# A nanobody against the KH-like domain of Der

A helical phenylalanine, surrounded by arginines and lysines, marks the site studied here on the KH-like domain of the GTPase Der from Chloroherpeton thalassium. Nanobody variants were compared one at a time with the best design so far, called the current lead. All structures and changes in binding were predicted by computation, and none was measured. Residues are numbered sequentially along each chain, not by an antibody scheme.

Target sequence: MKIDTSRLNNLMLNDIKRTPPSSKSGKEIKIKYLTQLATEPPLFGLFAGNPQLIEEHYKRFLERKLREHFGFEGTPIELKFRRK

Starting nanobody: QVQLVESGGGLVQVGGSLRLSCVVSGSTISNAFMGWYRQAPGKRREMVADIESDGYAYYAGSVKGRFTISRDNAKKTSYLQMNNVKPEDTGVYYCRLHRGRAYWGQGTQVTVSS

The two are predicted to dock like this:
Amino acid sequence: MKIDTSRLNNLMLNDIKRTPPSSKSGKEIKIKYLTQLATEPPLFGLFAGNPQLIEEHYKRFLERKLREHFGFEGTPIELKFRRK
Amino acid sequence: QVQLVESGGGLVQVGGSLRLSCVVSGSTISNAFMGWYRQAPGKRREMVADIESDGYAYYAGSVKGRFTISRDNAKKTSYLQMNNVKPEDTGVYYCRLHRGRAYWGQGTQVTVSS
Repeated sequence: MKIDTSRLNNLMLNDIKRTPPSSKSGKEIKIKYLTQLATEPPLFGLFAGNPQLIEEHYKRFLERKLREHFGFEGTPIELKFRRK
Repeated sequence: QVQLVESGGGLVQVGGSLRLSCVVSGSTISNAFMGWYRQAPGKRREMVADIESDGYAYYAGSVKGRFTISRDNAKKTSYLQMNNVKPEDTGVYYCRLHRGRAYWGQGTQVTVSS
């Protein structure tokens, strides 16, 4: 139901480090941390510099990793991007 | 300095098969996403397939079940296997690499004869 924030960040930031986001122009996208904002349905906030530059294929990757780590199969997940 | 070179395009009959290759020089493709896009004359460039760094693939609905994207990180190569081709598959096919920024190849022409 509620995911531990430390566990969320440990797993997700490791995936992001291994495969960093890219922008079309090469402008840096610095993802800082994630938090869970709601549980029904699961809503996650991702805080980054230049989050508007994150392309759809990377958003799909992040959603897939969330499901892989925490088992939200068949459950709608929302991932919202926040400037920080 | 990063260069993407597509090859394998040409003329293919409706219902036939063709395999495209994209070789990357000047960069590794490990931990990067790759994709194939296509553009028909007078139309916008559209995504055909994407492959994530671990091999997970996504397809446009129009090619799902007919095309297969793959990658060989050791050879710095992505492949697009095109099976059961249709006239609407005609166009210039572009490889894309997502590594910090978008890199594009110059494209290879695929023409499906009816």

The target's Phe61 lay on a helix with His57, Tyr58, Arg60, Arg64 and Lys65. Nearby were Glu55 and a loop running from Thr19 to Lys24. The nanobody's CDR1 spanned helix and loop, CDR2 mainly faced the helix, and CDR3 followed the loop.

## Contacts with the loop and the basic helix

The first trial changed the nanobody's aspartate 50 to proline and glycine 100 to aspartate, and predicted binding was reduced. Pro50 rested against the target's His57 but could not replace the salt bridge to Arg60. In CDR3, Gly100 had made backbone hydrogen bonds to the target's Ser22 and Ser23, whereas Asp100 kept no stable contact. The nanobody also shifted, and either substitution could have been responsible.

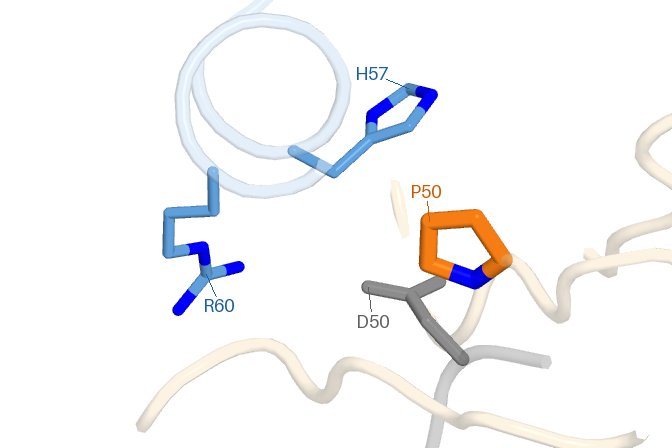
Aspartate 50 to proline near the target's His57 and Arg60, with the old side chain in gray, the new one in orange and target residues in blue. Only one of the repeated predictions is pictured each time, with dashes for its possible hydrogen bonds; only those that persist from model to model count as bonds in the text.

Changing glycine 100 to lysine alone ranked far lower. No reliable binding arrangement emerged to replace the one in which glycine bonded to the target's Ser22 and Ser23. Such a close backbone approach may leave little room for a side chain, especially a positive one near a basic surface.

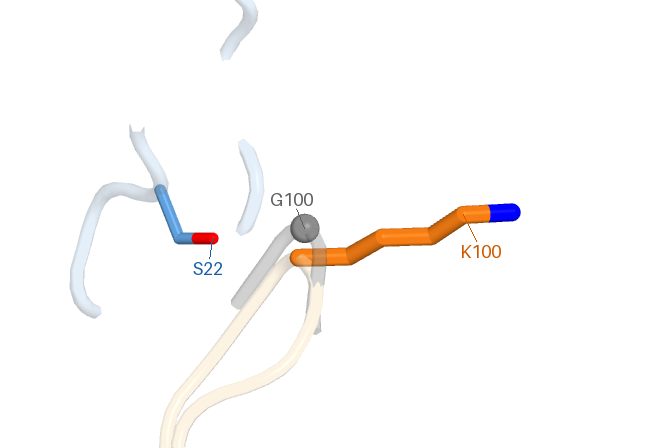
Glycine 100 to lysine beside the target's Ser22.

In CDR2, aspartate 54 to glutamine greatly reduced predicted binding. The aspartate had formed salt bridges with the target's Arg64 and Lys65, and the variant could not be placed with confidence. Glutamine is polar but neutral, which suggested that the negative charge mattered.

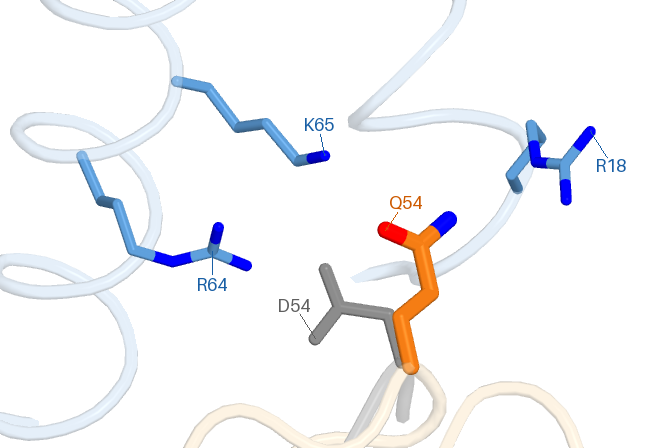
Aspartate 54 to glutamine, overlaid on the earlier design's pose, with the target's Arg18, Arg64 and Lys65.

Tyrosine 56 to glutamine, together with alanine 102 to aspartate, ranked much lower. Tyr56 had lain against the target's Arg64, while Ala102 had touched Lys24 and bonded to the backbone of Ser23 and Lys24. The variant's position was too uncertain to tell which substitution did the damage.

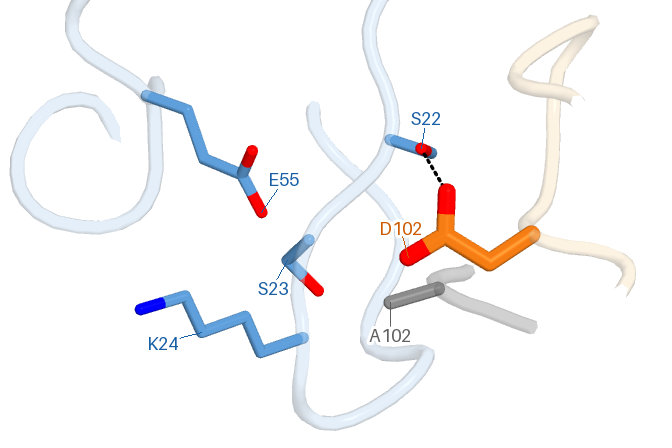
Alanine 102 to aspartate near the target's Ser22, Ser23, Lys24 and Glu55.

Serine 53 to leucine and aspartate 54 to phenylalanine caused a large fall in predicted binding, with no dependable model of the complex. Two greasy side chains replaced a hydrogen bond partner for the target's Thr19 and the acid that paired with Arg64 and Lys65. Given the glutamine result, losing that acid may have been enough.

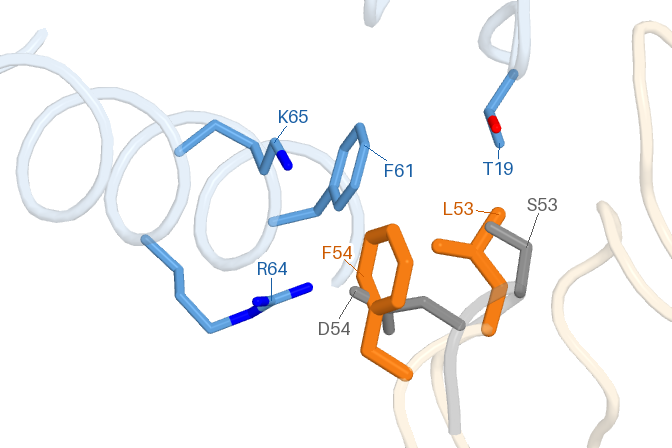
Aspartate 54 to phenylalanine and serine 53 to leucine, with the target's Thr19, Phe61, Arg64 and Lys65.

Serine 53 to proline and alanine 102 to serine improved predicted binding, and this variant became the current lead. Pro53 exchanged the hydrogen bond to the target's Thr19 for nonpolar contact with it, and its ring may have stiffened CDR2. Ser102 retained only the backbone bond to Lys24. The two contributions could not be separated.

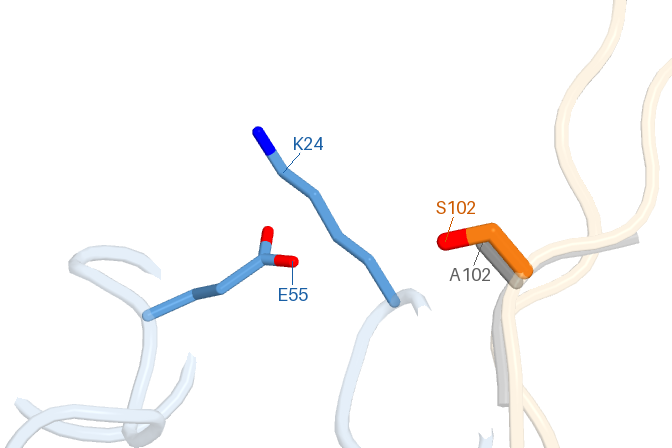
Alanine 102 to serine near the target's Lys24 and Glu55.

## The aromatic patch and its charged rim

Phenylalanine 33 to serine, paired with glycine 100 to threonine, ranked far below the current lead and gave no trustworthy complex. In CDR1, Phe33 had nestled among the target's Thr19, His57, Tyr58 and Phe61, a patch that serine is too small to cover. Threonine also put a branched side chain next to the target's loop, so both were plausible causes.

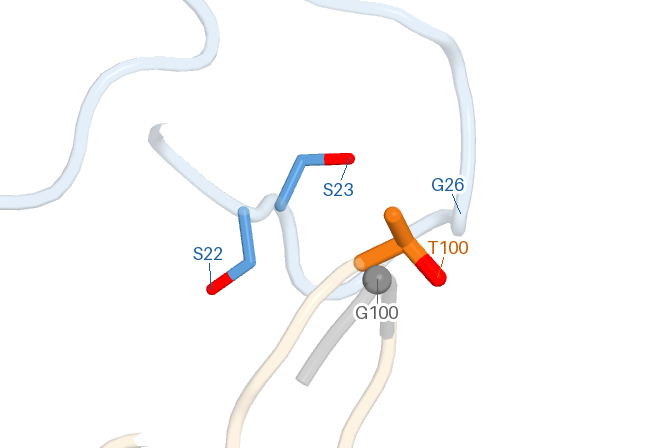
Glycine 100 to threonine beside the target's Ser22, Ser23 and Gly26.

With arginine 96 to histidine and arginine 99 to serine, both in CDR3, predicted binding dropped sharply. The shorter, mostly neutral His96 lost the salt bridge to the target's Glu55 and found no lasting partner. Position 99 only grazed Ser22 before and after, but Gly100 lost its backbone bond to Ser23. The contacts pointed toward position 96 without isolating it.

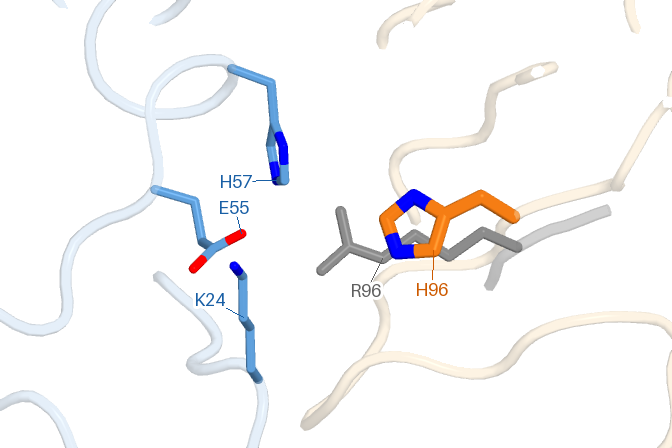
Arginine 96 to histidine, with the target's Lys24, Glu55 and His57.

Glutamate 52 to tryptophan and aspartate 54 to methionine also ranked far lower. Trp52 spread over the target's Arg60, Phe61 and Arg64, and Met54 touched Phe61 and Lys65, but both salt bridges to Arg64 disappeared. The nanobody shifted, gaining contacts at Arg18 and Thr19 and losing backbone bonds to Ser23 and Lys24. Added hydrophobic contact apparently could not replace charge pairing.

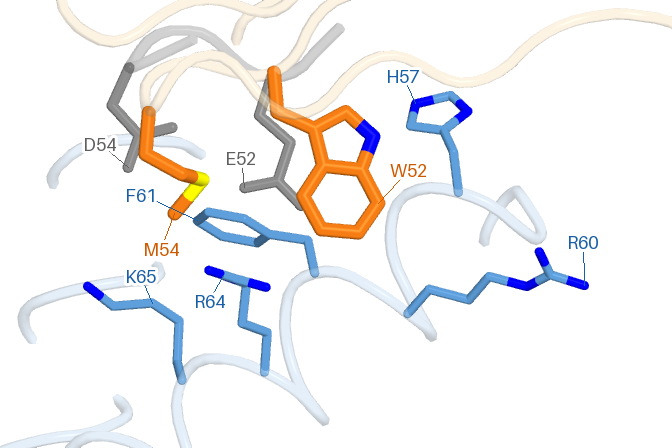
Glutamate 52 to tryptophan and aspartate 54 to methionine, with the target's His57, Arg60, Phe61, Arg64 and Lys65.

Glutamate 52 to aspartate and arginine 99 to asparagine improved predicted binding, and both were carried forward. The shorter acid still touched the target's Phe61 and paired with Arg64, while Asn99 made a backbone hydrogen bond to Ser22. The nanobody's Asn31 gained contacts with Arg18 and Thr19, and its Tyr37 bonded to Glu55, although the backbone bonds to Ser23 and Lys24 were lost. Removing a positive charge near this basic site may have helped, but neither substitution was tested alone.

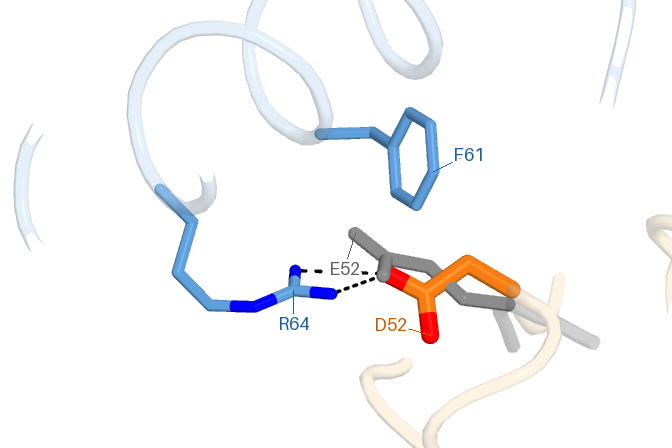
Glutamate 52 to aspartate beside the target's Phe61 and Arg64.

Histidine 98 to serine ranked higher and became the current lead. His98 had pressed against the target's Ser22 and His57, whereas serine merely brushed Ser22. The nanobody's Pro53 now reached Phe61, but its Asp54 came near the like-charged Glu68, and contacts with Glu55, His57 and Ser23 were lost elsewhere. The contacts did not readily explain the gain, though a smaller residue may have let the surfaces settle together.

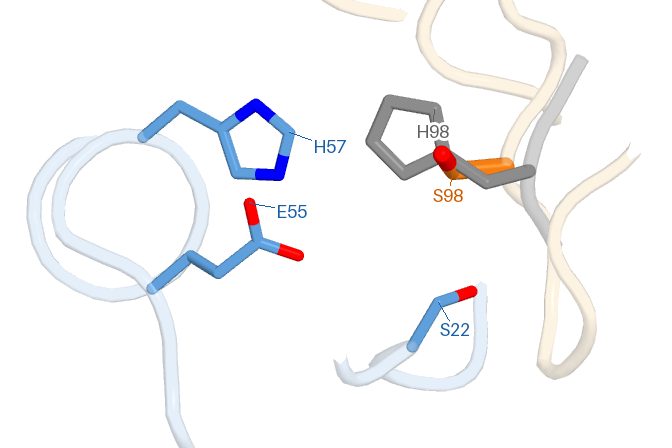
Histidine 98 to serine, with the target's Ser22, Glu55 and His57.

Phenylalanine 33 to asparagine and arginine 101 to tyrosine greatly reduced predicted binding and left the nanobody's placement unresolved. Arg101 had scarcely met the target's Ser22, so losing the ring that covered Thr19, His57, Tyr58 and Phe61 seemed the likelier cause.

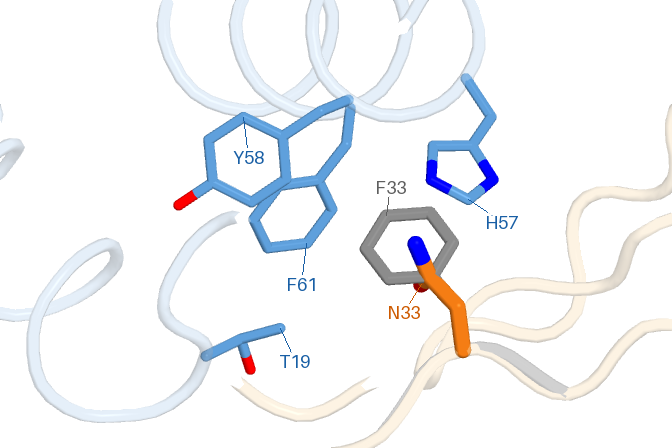
Phenylalanine 33 to asparagine, overlaid on the earlier design's pose, with the target's Thr19, His57, Tyr58 and Phe61.

## Side chains along the helix and beside Thr19

Changing the nanobody's tyrosine 58 to isoleucine and glycine 100 to proline ranked lower. Ile58 touched the target's His57 instead of Arg60. Gly100 by then bonded to the backbone of the target's Pro20, and Pro100 replaced this with nonpolar contact against Pro20 and Ser22. Proline has no amide hydrogen to donate, which may have contributed alongside the lost tyrosine contact.

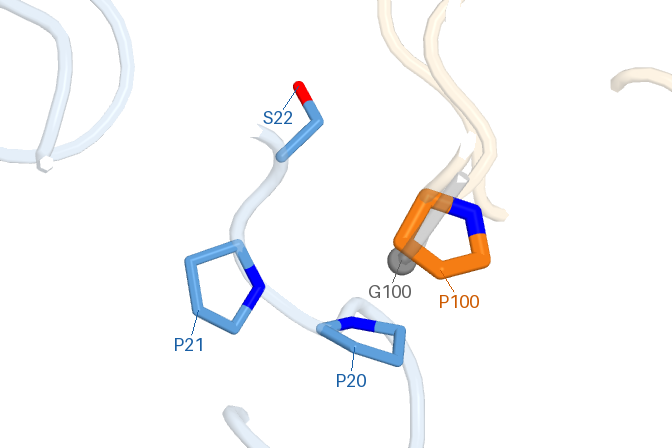
Glycine 100 to proline beside the target's Pro20, Pro21 and Ser22.

Tyrosine 56 to valine left predicted binding essentially unchanged and was not adopted. Valine lay against the target's Arg64 as tyrosine had, suggesting that this contact did not require an aromatic ring.

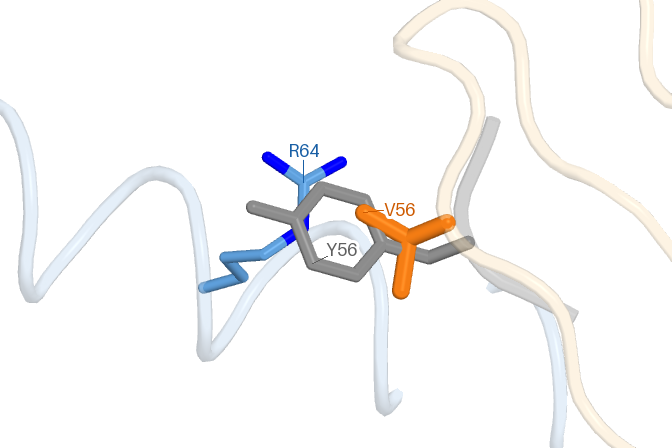
Tyrosine 56 to valine beside the target's Arg64.

Predicted binding was reduced by alanine 32 to serine together with proline 53 to alanine. Neither residue at position 32 held a contact. Ala53 only skimmed the target's Thr19, where proline had fitted against both Thr19 and Phe61, and backbone bonds from Asn31 and Gly100 to the target's loop were lost. This was consistent with proline filling space and steadying CDR2.

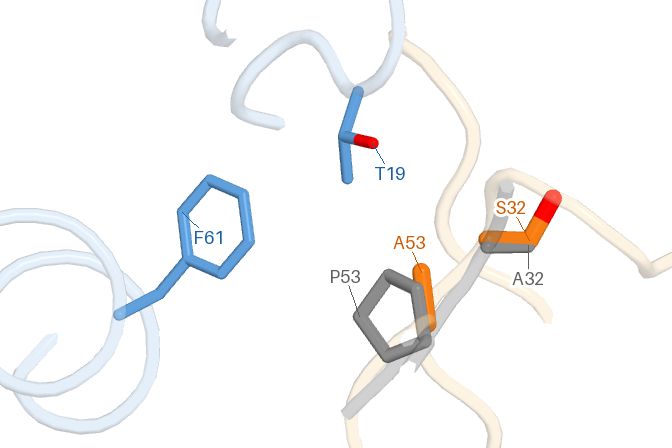
Proline 53 to alanine and alanine 32 to serine, with the target's Thr19 and Phe61.

The variant with phenylalanine 33 to proline and aspartate 54 to serine ranked far lower, without a credible bound arrangement. It removed both the ring on the target's aromatic patch and the charge facing Arg64 and Lys65. Any relief from repulsion by Glu68 was apparently too little to compensate.

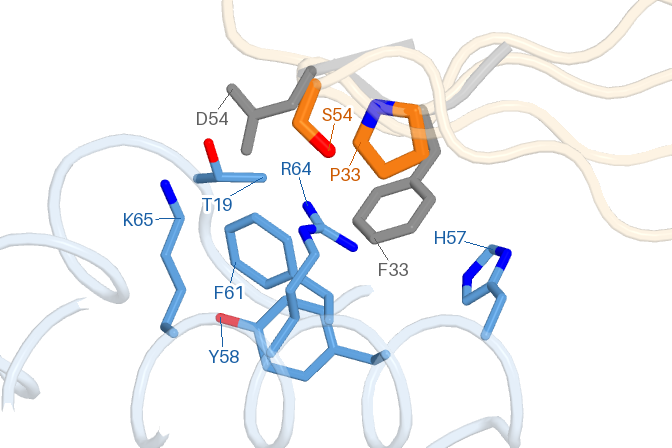
Phenylalanine 33 to proline and aspartate 54 to serine, overlaid on the earlier design's pose, with the target's Thr19, His57, Tyr58, Phe61, Arg64 and Lys65.

Arginine 96 to lysine ranked about level with the current lead, which was retained. Lysine kept the positive charge but made only marginal contact with the target's Glu55. The salt bridge itself therefore seemed dispensable here, and its loss may not fully explain the earlier histidine variant.

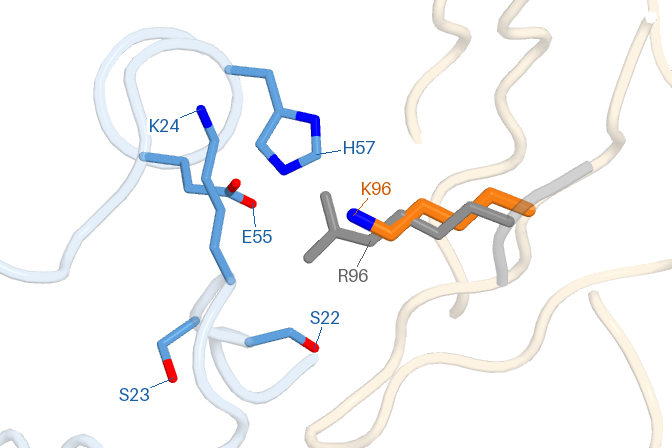
Arginine 96 to lysine, with the target's Ser22, Ser23, Lys24, Glu55 and His57.

## What the predictions favor

The best design carried Asp52, Pro53, Ser98, Asn99 and Ser102. It ranked far above the starting nanobody, and its interface was predicted with confidence.

Final nanobody: QVQLVESGGGLVQVGGSLRLSCVVSGSTISNAFMGWYRQAPGKRREMVADIDPDGYAYYAGSVKGRFTISRDNAKKTSYLQMNNVKPEDTGVYYCRLSNGRSYWGQGTQVTVSS

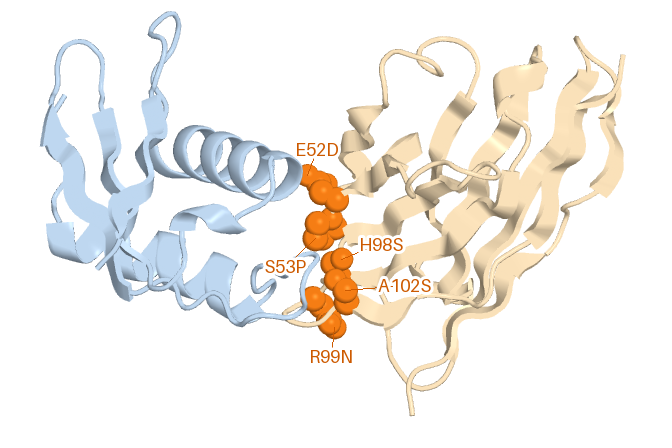
The final complex, with the target in pale blue, the nanobody in pale orange and side chains that differ from the start as orange spheres.

The predictions favor a binder with an aromatic ring at position 33, covering the target's Thr19, His57, Tyr58 and Phe61, and a compact proline at 53 beside it, although neither position was varied alone. They favor acids at 52 and 54 facing Arg64 and Lys65, with the clearest evidence for Asp54. Glycine at 100 suits the close approach to the target's loop, with a small serine at 98 and a neutral asparagine at 99. The binder's Asn31, Asp50 and Tyr58 complete the modelled interface, against Arg18 and Thr19, His57, and Arg60 respectively.

Position 56 tolerates tyrosine or valine, and position 96 arginine or lysine. The changes to avoid are neutralizing position 54, trading the CDR2 acids for hydrophobic bulk, removing the ring at 33 and adding a side chain at 100.